# Replacements in a minibinder against a HIT domain-containing protein

The target is a HIT domain-containing protein from Lactobacillaceae.

Target sequence: MCIFCQIIKKEISSRKIWEDKQTLVILDTAQDMNYHLLVLPKKHIANIMECNDETLSHLTKVIRSLAQTFLNQGFAGINLLNANGKTAGQSVEHLHFHLLLRQANDGINAWPKLPGSTISLDETYANLKINDRDVR

Starting binder sequence: GAAAIAESLALVDRVERTFRENKAELGLDSPDAQSLLGYFILVLREVAEKGRDPAELLKAMEEYAEKNPGISIADLIQEIMEQAAQ

Folding the sequences together gives this model.
Amino acid sequence: MCIFCQIIKKEISSRKIWEDKQTLVILDTAQDMNYHLLVLPKKHIANIMECNDETLSHLTKVIRSLAQTFLNQGFAGINLLNANGKTAGQSVEHLHFHLLLRQANDGINAWPKLPGSTISLDETYANLKINDRDVR
Amino acid sequence: GAAAIAESLALVDRVERTFRENKAELGLDSPDAQSLLGYFILVLREVAEKGRDPAELLKAMEEYAEKNPGISIADLIQEIMEQAAQ
Repeated sequence: MCIFCQIIKKEISSRKIWEDKQTLVILDTAQDMNYHLLVLPKKHIANIMECNDETLSHLTKVIRSLAQTFLNQGFAGINLLNANGKTAGQSVEHLHFHLLLRQANDGINAWPKLPGSTISLDETYANLKINDRDVR
Repeated sequence: GAAAIAESLALVDRVERTFRENKAELGLDSPDAQSLLGYFILVLREVAEKGRDPAELLKAMEEYAEKNPGISIADLIQEIMEQAAQ
């Protein structure tokens, strides 16, 4: 049972910001910035690719409502981060979104500098082939 | 007793400081890895507050790492947390 499932079952303590039948919103305990939240489904879903339409729609609606609420409270911006797979930096295999409530001049860089591409746009385009059926 | 709990909490504080001060070297820089670390430290602290010895989880972690060379610290933490839930 992953750590988020343990939190959902109240086997690990958390500070709950919001909860409904499908969703849990808690504080992150990283203490890496002011106002770092986690939004996650209560059902154990490993990543976004395994998430069904109903759950994905509900999660994004909750995220949108929270973002609107916090901006109305005076926060200056919102970052939404989600990693899927270990290579992308996913450490817990339970779908979750980091919700970062930004304040003016908070010193946070949520967009790290990327090293640049080693292949051309033409090569990238030629290597990526998507059919209409592949996106549902 | 109270002295044992205080000693255990001091251990947890040292563990937290070590991981956070060395996060880049330990591969714990990402937001996800920091979330995992934060909840690991919370569990260790709760174990200590309940009068149990957090060193038992840390020892299990070391033993697992010895049997699984090359395991990332994040995977190691997650494995130990999952075993503790059993």

All structures here are computed, and every effect on binding is a prediction from the modelled interface, not a measurement.

## The middle of helix 2 and the end of helix 4

What does Y39I do in the binder's helix 2? It improves predicted binding and is carried forward. Tyrosine packs against target I7, I12 and T29 and hydrogen-bonds to the L27 backbone. Isoleucine gives up that bond and nestles among target I3, F4, I7 and I12, a nonpolar patch that probably suits a pure hydrocarbon side chain.

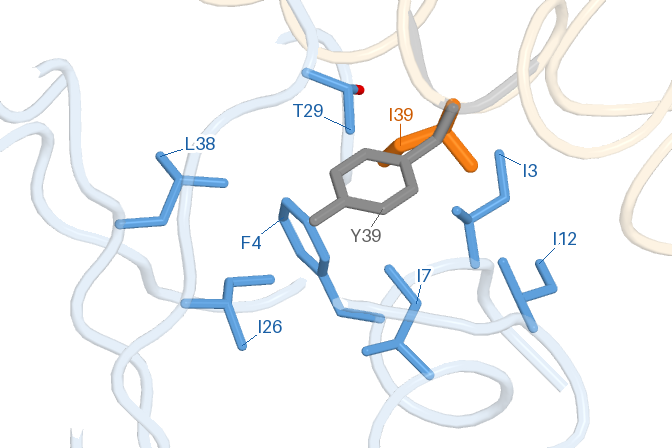
Y39I beside target I3, F4, I7 and I12, with the old side chain gray, the new one orange and target residues blue. In every panel, a dashed line is a polar contact in that particular model; the text follows the consensus of the predictions, so the two can differ.

How does the charge reversal E82R fare in helix 4? It is predicted to be neutral and is not kept. Glutamate rests against target C2, while arginine only grazes M1 and Q6, suggesting that charge matters little here.

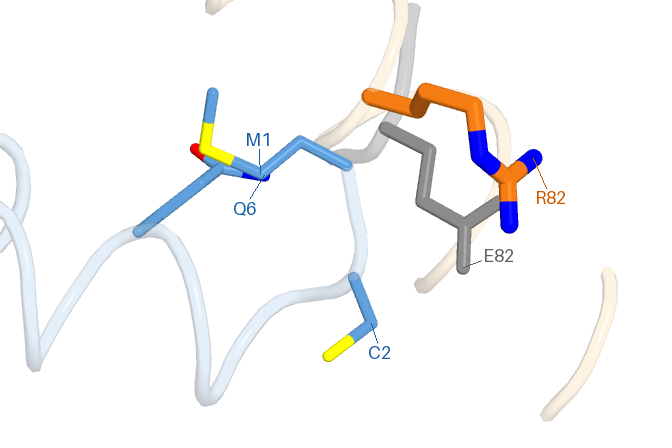
E82R near target M1, C2 and Q6.

What follows from L36V+I39F? The pair outperforms the best design so far in silico, and both replacements are kept. Valine settles against target I3, which leucine only brushed. Phenylalanine retains target I3 and I7 but trades F4 and I12 for T29 and L38. Better nonpolar fit is plausible, though neither replacement can be credited alone.

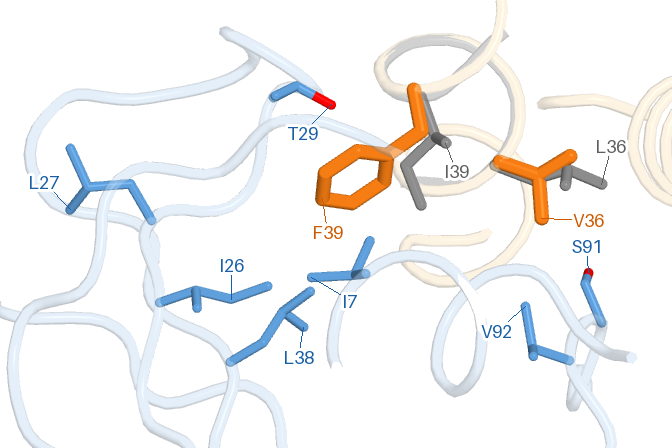
L36V+I39F among target I7, T29, L38 and V92.

How does R20S+F39E compare? It is a far poorer predicted binder. Serine loses the arginine's hydrogen bond from helix 1 to the target A30 backbone. Glutamate adds a hydrogen bond to target T29 but leaves L38 and puts a charge beside I3 and I7. Either change could be costly.

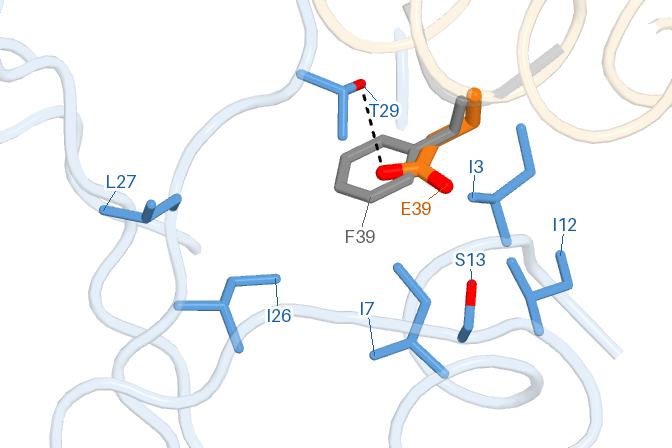
F39E near target I3, I7 and T29.

What is the effect of V43A+E82Q? Predicted binding is reduced. Alanine loses the valine's packing against target I12, and glutamine only skims M1 and Q6 where glutamate lay against M1 and C2. Since position 82 tolerated arginine, the shortened side chain at 43 is the likelier cause.

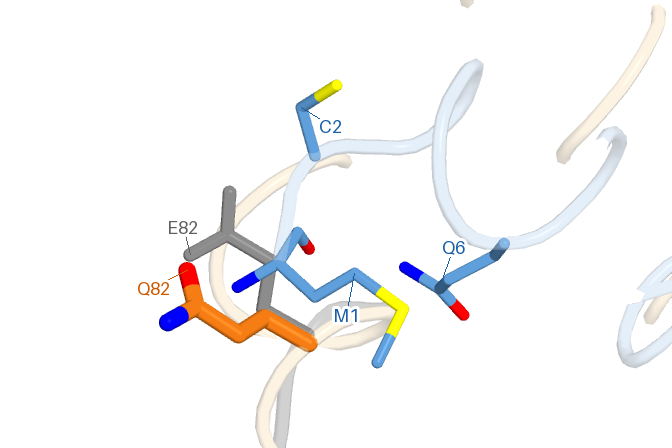
E82Q near target M1, C2 and Q6.

## Along helix 2

What happens with two tryptophans, D32W+F39W? The variant underperforms badly in silico, and no reliable bound arrangement emerges. Binder D32 normally hydrogen-bonds to target H96, H98 and the S91 backbone, which tryptophan is unlikely to reproduce. This variant alone cannot separate that loss from the extra bulk at 39.

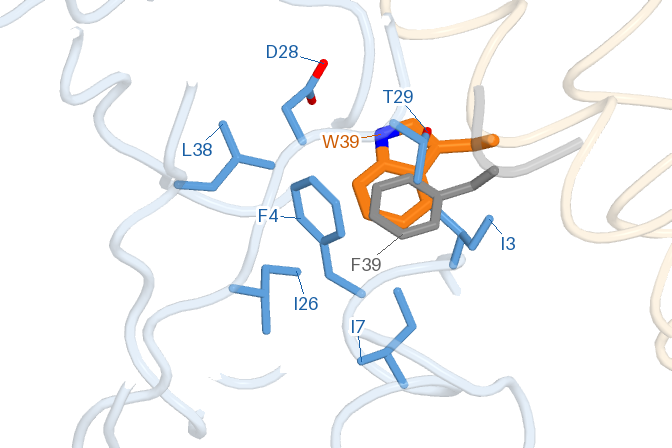
F39W with target I3, F4, I7, T29 and L38.

Where does G38H+V43M leave the design? Predicted binding is greatly reduced. Histidine keeps the glycine's backbone hydrogen bond to target T29 and adds packing against T29 and A30. However, binder R20 loses its bond to target A30, perhaps displaced by the ring, and methionine does not maintain the valine's contact with target I12.

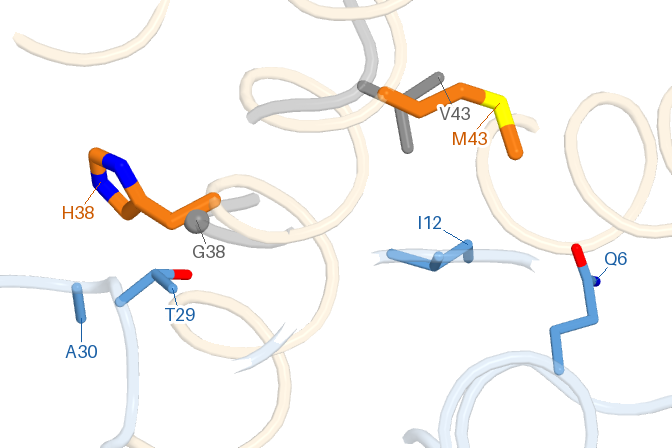
G38H+V43M near target I12, T29 and A30.

What about F39W+E82R? Predicted binding is essentially unchanged, so the best design so far stands. Tryptophan leaves target L38 but spreads across I3, F4, I7, I12, I26 and T29, while arginine again makes only glancing contact. The patch evidently has room for a larger ring, which points to D32W as the main problem in the double tryptophan variant.

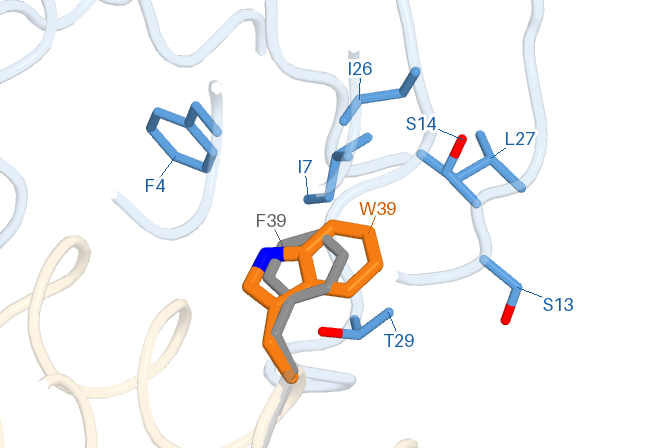
F39W beside target F4, I7, I26 and T29.

How does F39Q do by itself? It is predicted to be strongly deleterious. Glutamine still touches target I3 and I7, reaches I12 and hydrogen-bonds to the S13 backbone, but loses the ring's packing against T29 and L38. A new hydrogen bond apparently cannot pay for placing a polar amide in this greasy patch.

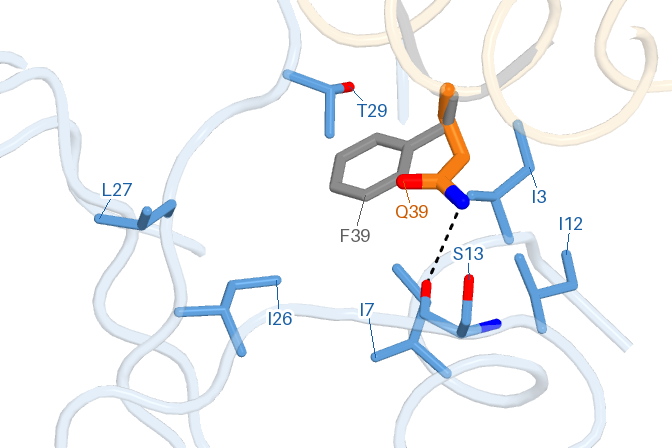
F39Q among target I3, I7, I12 and S13.

What comes of F39S+E82I? The result is a much poorer predicted binder. Serine keeps the backbone hydrogen bond to target T29 but none of the phenylalanine's packing. Isoleucine at 82 contacts target Q6 instead of M1 and C2. The emptied nonpolar patch is the likelier explanation, given how F39Q behaved.

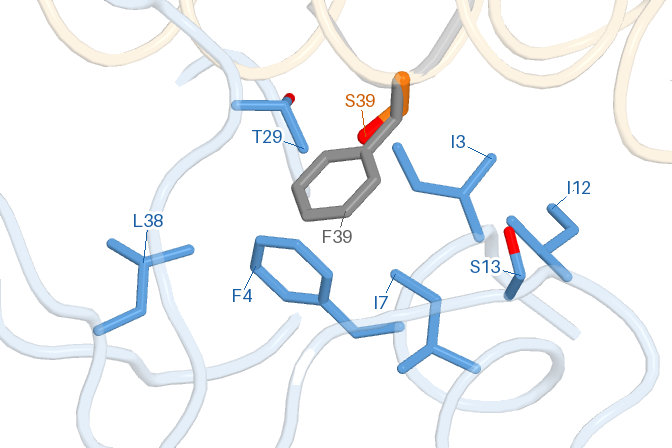
F39S facing target I3, I7, T29 and L38.

## Around the target's histidines and helix 4 of the binder

How does P31Y+Q78M perform? It underperforms in silico. Tyrosine, in helix 2, extends the proline's contact with target H98 to target L81 and L100. Methionine, in helix 4, stays against target V92 but loses the glutamine's I3 contact and hydrogen bond to the S91 backbone. Binder A33 also loses its bond to target S91, so weaker anchoring of that loop may outweigh the added packing.

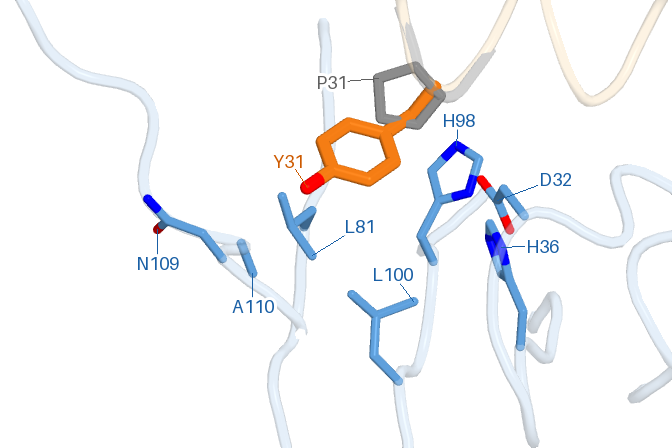
P31Y near target L81, H98 and L100.

What does S35H+Q86K bring? Predicted binding is sharply reduced, and the binder has no dependable placement on the target. The original S35 hydrogen-bonds to target D28, whereas binder Q86 has no lasting contact. Crowding by histidine at the serine's site is therefore the more plausible cause, though it is not isolated.

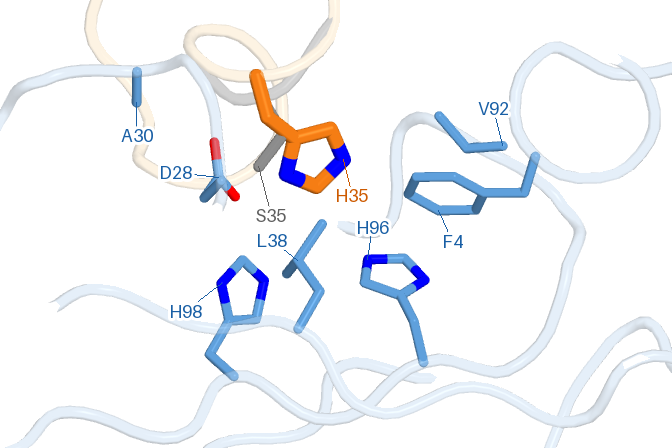
S35H near target D28, H96 and H98.

What if two acidic side chains change length, in D75E+E82D? The pair is predicted to be neutral and is set aside. Glutamate at 75 preserves the salt bridge to target K86. Aspartate at 82 leaves target C2 but still touches M1 and hydrogen-bonds to its backbone. Both sites seem to accept either length.

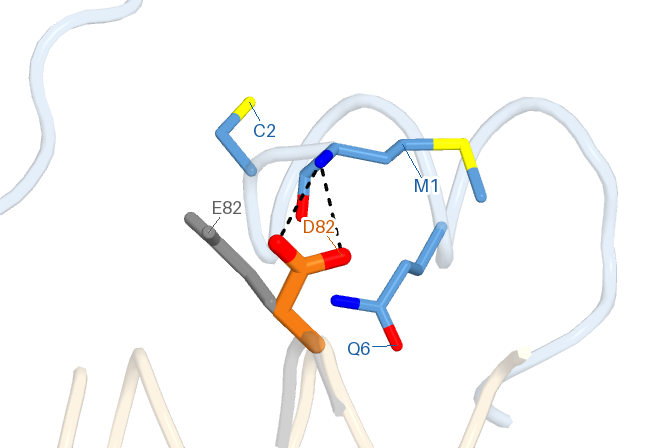
E82D beside target M1, C2 and Q6.

How does A85N fare at the end of helix 4? Predicted binding stays about level, and the replacement is not adopted. Alanine rests against target Q6, while asparagine finds no consistent partner, so this peripheral contact appears dispensable.

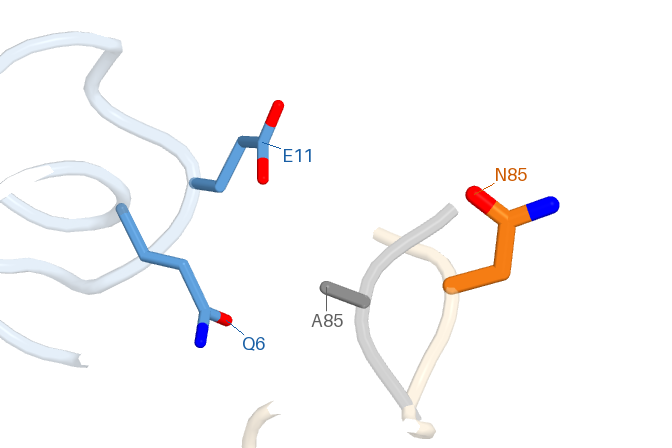
A85N near target Q6 and E11.

## Near target I12, S13 and S91

What results from L42Q+M81L? The variant is a better predicted binder and becomes the best design so far. Leucine at 42 only brushes target I12, S13 and T29, whereas glutamine hydrogen-bonds to both the side chain and backbone of S13. Leucine at 81 keeps the methionine's contact with target I3 but loses those with I12 and Q6. The new polar bonds are an appealing explanation, but the replacements are not tested separately.

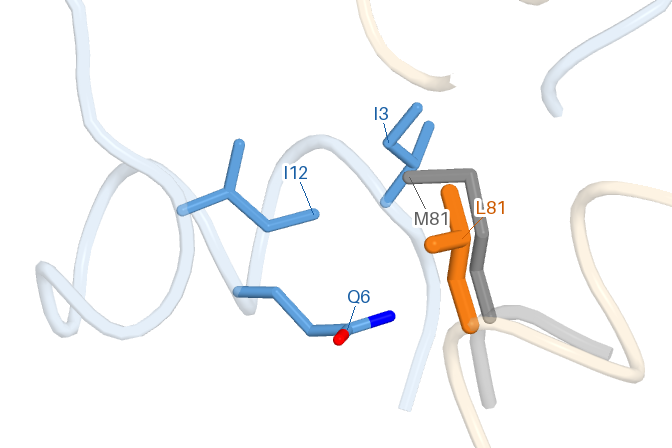
M81L near target I3, Q6 and I12.

What does A33Y+V43L do? It is predicted to be highly deleterious and is discarded. Tyrosine packs against target S91, which alanine scarcely touched, but leucine loses the valine's contact with target I12. Binder Q42 also loses one bond to target S13, and F39 leaves target L38. The larger side chains may shift helix 2 out of its fit.

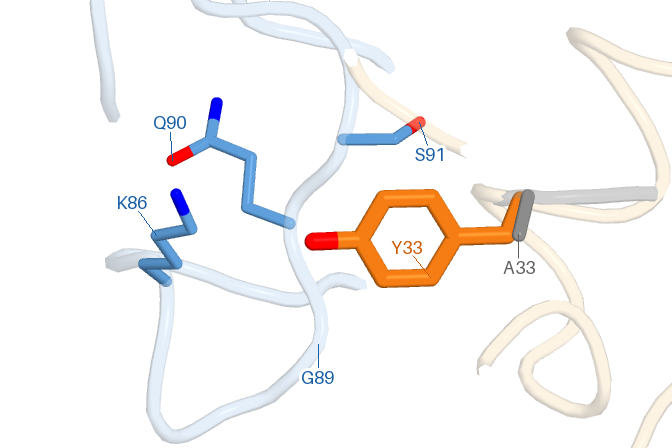
A33Y beside target G89, Q90 and S91.

## What the predictions favor

The best design overall carries L36V+Y39F+L42Q+M81L. It far outperforms the starting binder in silico, and its interface is modelled with confidence.

Final binder sequence: GAAAIAESLALVDRVERTFRENKAELGLDSPDAQSVLGFFIQVLREVAEKGRDPAELLKAMEEYAEKNPGISIADLIQEILEQAAQ

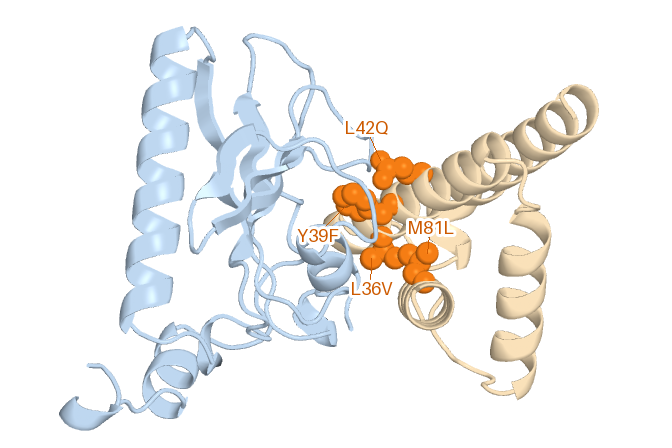
The final complex, with the target pale blue, the binder pale orange and side chains that differ from the start as orange spheres.

The predictions favor a substantial hydrophobic side chain at binder position 39, facing target I3, I7, T29 and L38. Phenylalanine serves well and tryptophan is tolerated, while variants with glutamate, glutamine or serine fare much worse. Binder L81 adds nonpolar contact with target I3, and V43 with I12. Every variant replacing V43 loses that contact and has reduced predicted binding, although each carries a second replacement.

Around this core, the models favor well-placed polar groups: binder D32 for target S91, H96 and H98, S35 for D28, Q42 and E46 for S13, R20 for the A30 backbone and Q78 for the S91 backbone. Either acidic side chain at binder position 75 can pair with target K86, and positions 82 and 85 look permissive.

On the evidence of paired replacements, the predictions argue against bulky rings at binder positions 32, 33, 35 and 38, where small residues sit close to the target's loops. They also argue against giving up hydrophobic packing at 39 for an extra hydrogen bond.